# Design review: a minibinder against an immunoglobulin-like protein

The target was an immunoglobulin-like domain-containing protein from Bacteroidaceae.

Target sequence: MRAITFYLFSLSILLMGCTEKTAKDTKNIADADTTVICSSESVLAGFYNLGTTTQMKVIQGHYTPDSKLIFAVVLNPQHFRLSYGYDWTLEKWEKNKWIRPKMKVTEFVYSDELIGPISDFLCLQFPIEHYEIALGRYRILTSVDNDREEIKLSAEFEIK

Starting binder: MIPIYRFDDPGPVQYSALLTDDDGHSMPVVFEYLDESDDDEDAQLARVERLVERAYRRWLRRLAER

All structures and binding outcomes here were computed, and none was measured.

## 1. R47->E + L51->S

In the binder's helix, R47 formed a salt bridge with target D147 and lay against I115 and the like-charged R81. Binder L51 touched target S83, I115 and D145.

This pair was predicted to hurt binding, so the starting design remained the baseline. The mutant could not be placed reliably. Putting an acid near target D147 and removing leucine's nonpolar bulk were both plausible costs.

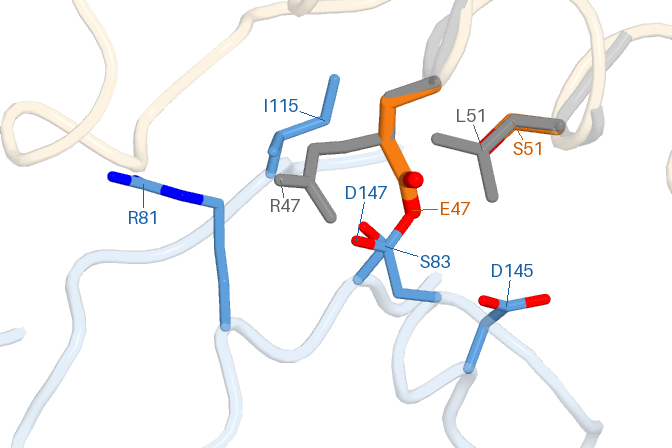
R47->E + L51->S overlaid on the baseline pose near target R81, S83, I115, D145 and D147, with old side chains gray, new ones orange and target residues blue. Here and below, any dashes link polar atoms that lie close in one sampled model; the text goes by what most predictions agree on, which may be fewer bonds.

## 2. P10->D + D39->E

Both changes fell in binder loops. P10 had no consistent partner, while D39 formed a salt bridge with target R81.

I read the prediction as a gain for binding, and both changes entered the baseline. Binder D10 still made no steady contact, and E39 kept the bridge. The pose shifted, bringing binder R47 against target D147 while some other contacts lapsed. The contacts did not clearly explain the gain.

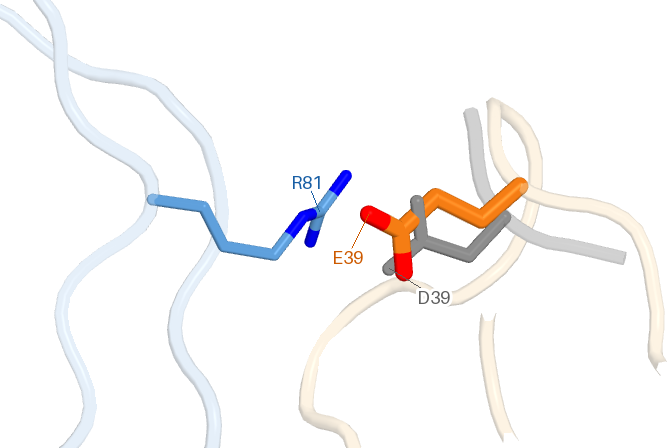
D39->E beside target R81.

## 3. R47->Q + R58->I

Binder R47 bridged to target D147 and also touched R81 and I115. Farther along the helix, R58 paired with target E113.

Predicted affinity following these changes turned out lower, and neither was kept. In a shifted pose, Q47 merely touched target D147 and I58 rested against target D87. Both salt bridges were gone, as was the one from binder D38 to target R81, although binder D35 gained one there. The target's acidic surface probably favored positive charge on this helix.

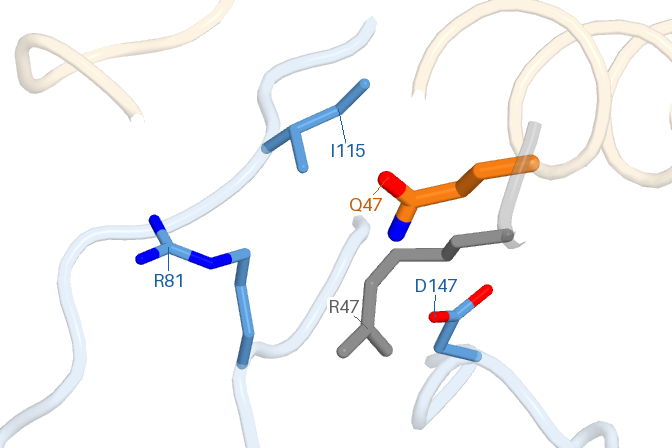
R47->Q with target R81, I115 and D147.

## 4. D35->V + E39->D

Both binder loop residues engaged target R81, D35 through a backbone hydrogen bond and E39 through a salt bridge.

Together the changes badly hurt modelled binding, and the baseline stood. No dependable pose emerged. Valine may have distorted the loop while removing a charge near target R81, but its effect could not be separated from the return to aspartate at 39.

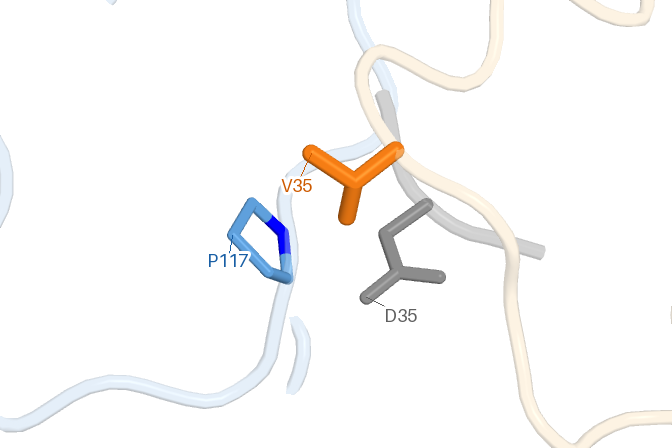
D35->V overlaid on the baseline pose near target P117.

## 5. P28->D + Y33->M

On the binder's third strand, P28 only grazed target S111, while Y33 lay against target I115.

As I saw it, this was a predicted loss, and the mutant was dropped. Its placement was too uncertain to assign contacts. Flexible methionine may have covered target I115 less well than the ring, or losing proline may have loosened the strand.

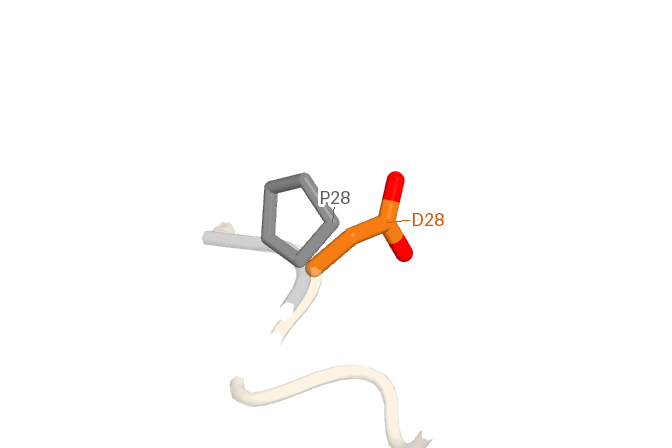
P28->D overlaid on the baseline pose, with no target residue close enough to draw.

## 6. E32->D + R54->K

Binder E32 made backbone hydrogen bonds to the target strand at E113 and I115, and touched its L114. On the helix, R54 leaned on target D145 and formed a salt bridge with it.

Computed affinity came out lower, leaving the baseline unchanged. The pose moved, with K54 bridging to target D145 and E150. D32 kept the backbone bonds but lost target L114 and sat near the negative target D112. Charge repulsion and aspartate's poor strand propensity were likely contributors.

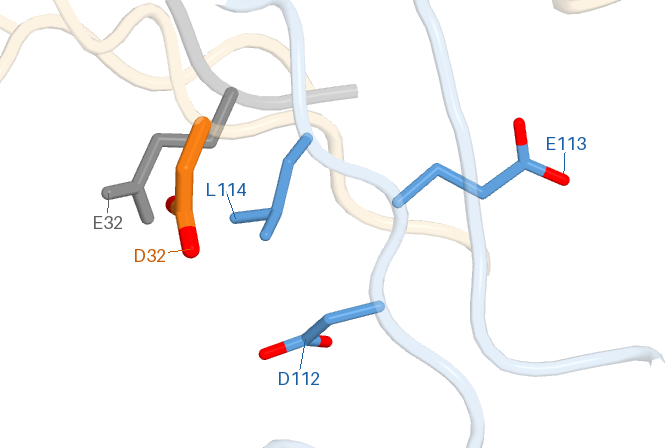
E32->D with target D112, E113 and L114.

## 7. L34->F + E39->D

Just past the binder strand, L34 nestled against target L114, G116 and P117, and its backbone bonded to that of target I115. Binder E39 paired with target R81.

This combination was predicted to hurt binding severely and was discarded. There was no trustworthy pose to inspect. A rigid ring may have fitted poorly in leucine's place, though the mutant also shared E39->D with mutant 4, another large loss.

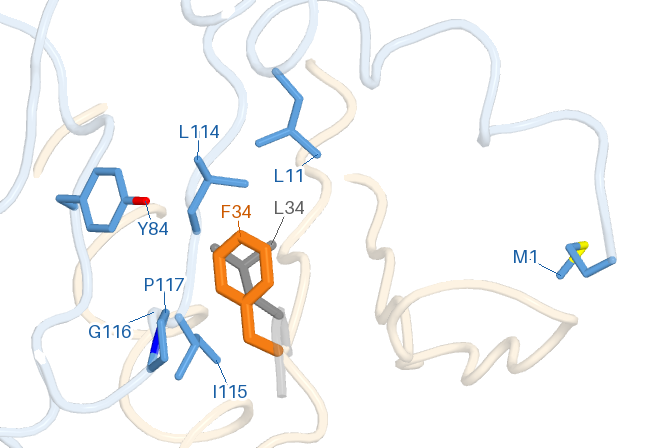
L34->F with nearby target residues including Y84, L114, I115, G116 and P117.

## 8. L34->Y + R62->E

Binder L34 again started against target L114, G116 and P117, with its backbone bond to I115. Late in the binder helix, R62 formed a salt bridge with target D87.

The prediction amounted to a large loss for binding, and the baseline held. The binding geometry was unresolved. A second aromatic at 34 added to the suspicion of crowding, but E62 could also have been repelled by target D87.

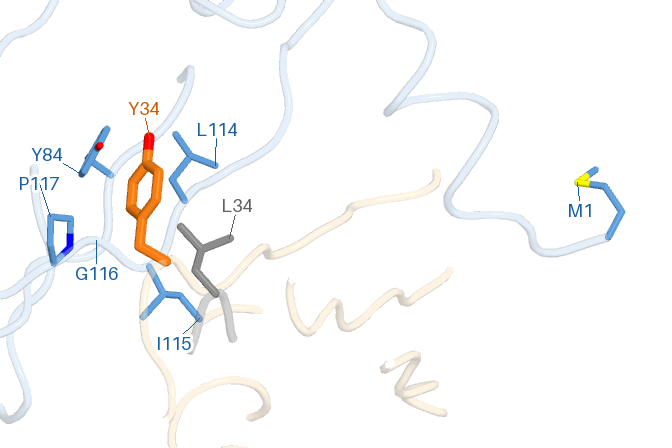
L34->Y with nearby target residues including Y84, L114, I115, G116 and P117.

## 9. Y33->D + L51->W

Binder Y33 and L51 met target I115 from the strand and helix respectively. L51 also touched target S83 and D145.

Expected affinity turned out far lower, so neither change advanced. The binder found no reliable position. The pair probably disrupted the nonpolar packing around target I115, with a charge on one side and an oversized ring on the other.

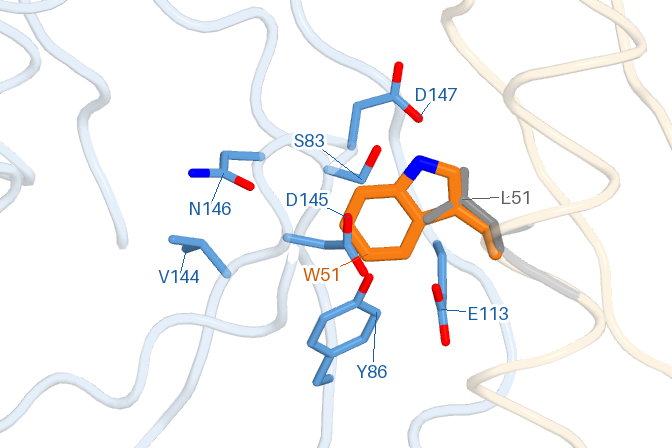
L51->W overlaid on the baseline pose, with target residues including S83, Y86, E113 and D145.

## 10. P28->A + L34->R

Binder P28 brushed target S111, and binder L34 covered target L114, G116 and P117 while bonding to the I115 backbone.

These changes hurt predicted binding and were set aside. In an altered pose, A28 skimmed target Y110 and S111. R34 kept the backbone bond and touched target L114, I115 and G116, but no longer P117. With mutants 7 and 8, this suggested that compact leucine suited the largely nonpolar site, although position 34 was never changed alone.

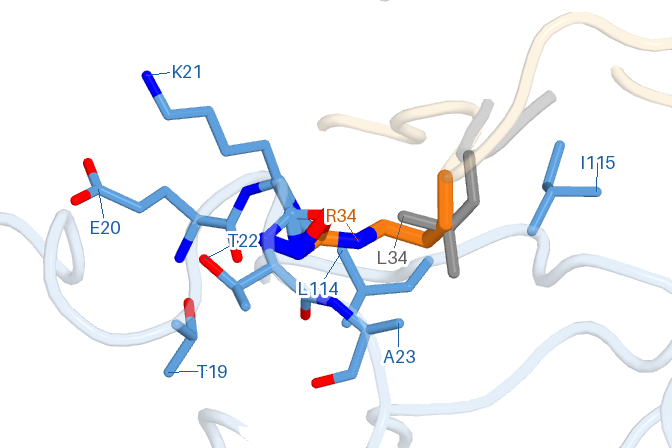
L34->R with the old binder overlaid on the new pose, near target T19 through A23, L114 and I115.

## 11. V30->T + E32->T

Both residues paired the binder strand with the target's backbone, V30 at target E113 and E32 at target E113 and I115. E32 also touched target L114.

I counted this a predicted gain, and the mutant became the baseline. Both threonines kept the backbone bonds, while T30 added another to target S111 and touched target D112. The contact with target L114 lapsed at position 32. Threonine favors strands and may have steadied the longer pairing, and removing an acid near target D112 may also have helped.

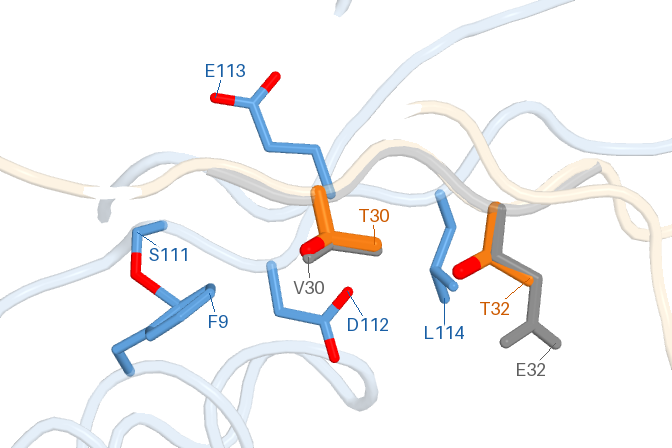
V30->T + E32->T with the old binder overlaid on the new pose, near target F9 and S111 through L114.

## 12. T32->Q + S37->D

Binder T32 held backbone bonds to target E113 and I115. In the binder loop, S37 had no lasting contact.

Modelled affinity ended up lower, and the baseline was retained. Yet Q32 kept both bonds and touched target L114, while D37 gained a salt bridge to target R81. The added contacts did not explain the loss, though giving up threonine's strand preference might have mattered.

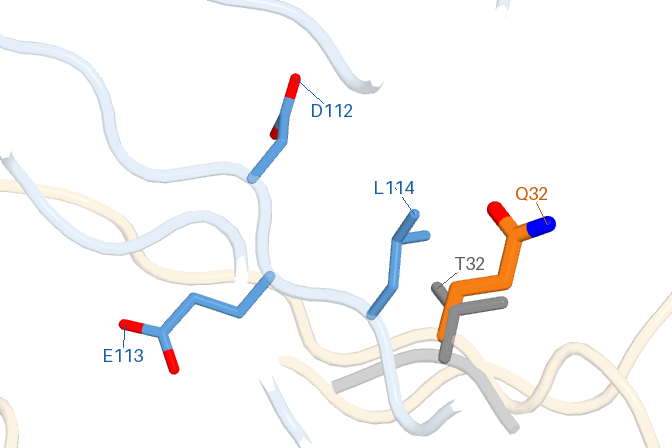
T32->Q with target D112, E113 and L114.

## 13. V29->I + E39->L

On the binder strand, V29 touched target S111. In the loop, E39 both lay against target R81 and formed a salt bridge with it.

The pair was predicted to help binding, and both changes joined the baseline. I29 reached target E113 as well as S111, and L39 stayed against target R81 without the bridge. Binder R47 gained a salt bridge to target D145 and hydrogen bonds to the target backbone at R81 and D145. Isoleucine's extra reach and these new bonds may have outweighed the lost charge pair and some lost packing elsewhere.

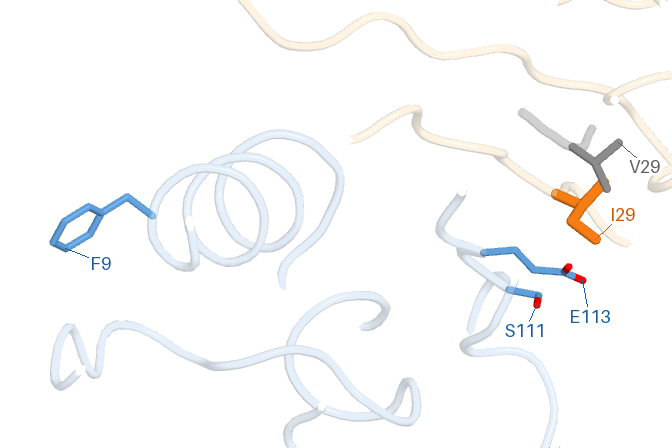
V29->I with target F9, S111 and E113.

## 14. P28->V + F31->A

Within the binder strand, P28 made glancing contact with target S111, and F31 rested on target E113.

By my reading, this was a heavy predicted loss, and it was not carried forward. V28 still only grazed target S111, and A31 scarcely reached target E113. Despite some new contacts, binder I29 lost target S111, binder L39 lost target R81, and binder R47 lost its bridge to target D145. Removing the phenyl ring seemed the likelier cause, though every mutant that replaced P28 had also fared worse.

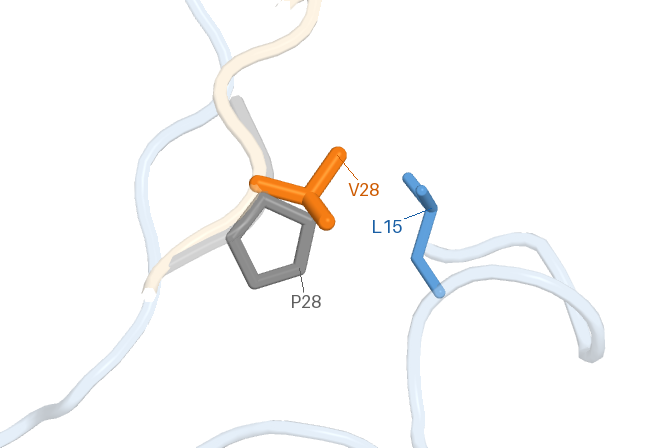
P28->V with the old binder overlaid on the new pose, near target L15.

## 15. D35->E + R58->K

Binder D35 made a backbone hydrogen bond to target R81 and touched target P117. Binder R58 lay against target Y86 and bridged to target E113.

Predicted affinity turned out lower, so the baseline stayed. As the pose shifted, E35 kept only target P117, and K58 switched to salt bridges with target D87 and E150. Both charges were preserved, which suggested that side-chain length and shape mattered too.

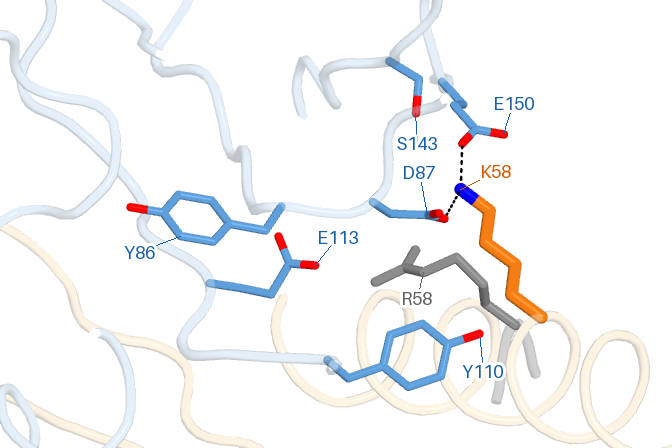
R58->K with target residues including Y86, D87, E113 and E150.

## 16. D38->Y + R62->Y

Binder D38 formed a salt bridge with target R81. In this baseline, binder R62 donated a hydrogen bond to the backbone of target Y86.

The two tyrosines hurt computed binding and were not adopted. Y38 had no steady partner, while Y62 touched target F108 and bonded to its backbone. The pose moved, and binder L51 lost target I115. The new contacts apparently failed to make up for those given up.

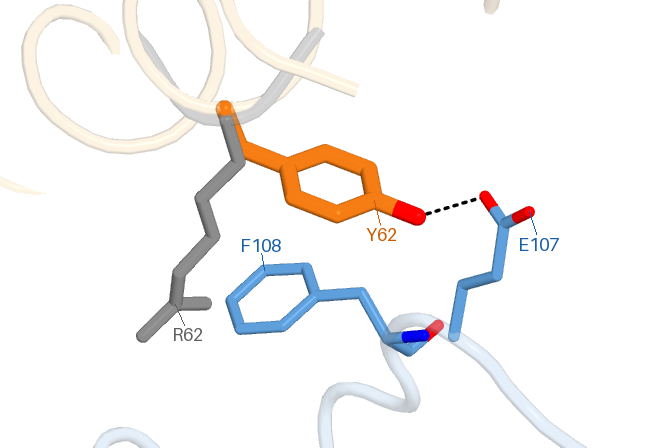
R62->Y with the old binder overlaid on the new pose, near target E107 and F108.

## The resulting design

Mutant 13 was the best overall, with a confidently modelled interface and far better predicted binding than the start. It carried P10->D + V29->I + V30->T + E32->T + D39->L, the last by way of glutamate.

Final binder: MIPIYRFDDDGPVQYSALLTDDDGHSMPITFTYLDESDLDEDAQLARVERLVERAYRRWLRRLAER

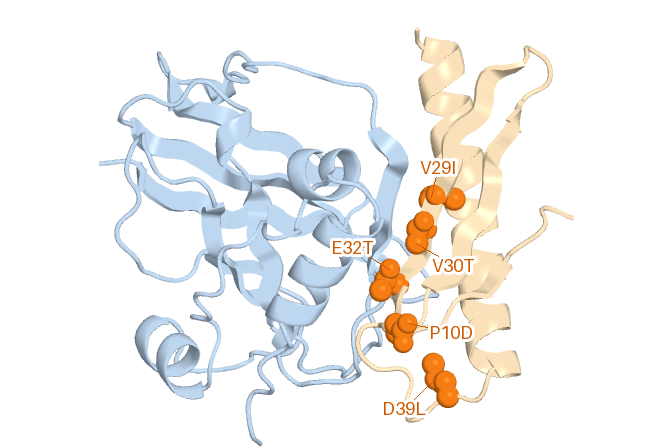
The whole final complex, with the target pale blue, the binder pale orange and side chains that differ from the start as orange spheres.

## What this target wanted

Every mutant combined two changes, so preferences at single positions remained inferences. The predictions favored a binder strand paired with the target backbone at S111, E113 and I115, using threonines at binder positions 30 and 32. Around that pairing, they favored substantial packing side chains on the binder: I29, F31, Y33, L34 and the helix's L51.

They also favored binder arginines at 47, 50 and 54 facing target D145 and D147, and at 58 and 62 facing target E113 and Y86. Target R81 was well served by binder D35 and D38, while binder position 39 did not need a charge.

The predictions argued against acids in place of the helix arginines, aromatics or arginine at binder 34, aspartate at 32 or 39, shrinking F31, greatly resizing L51, and replacing P28 or Y33. Neither preserving charge nor adding a salt bridge was enough to protect predicted binding.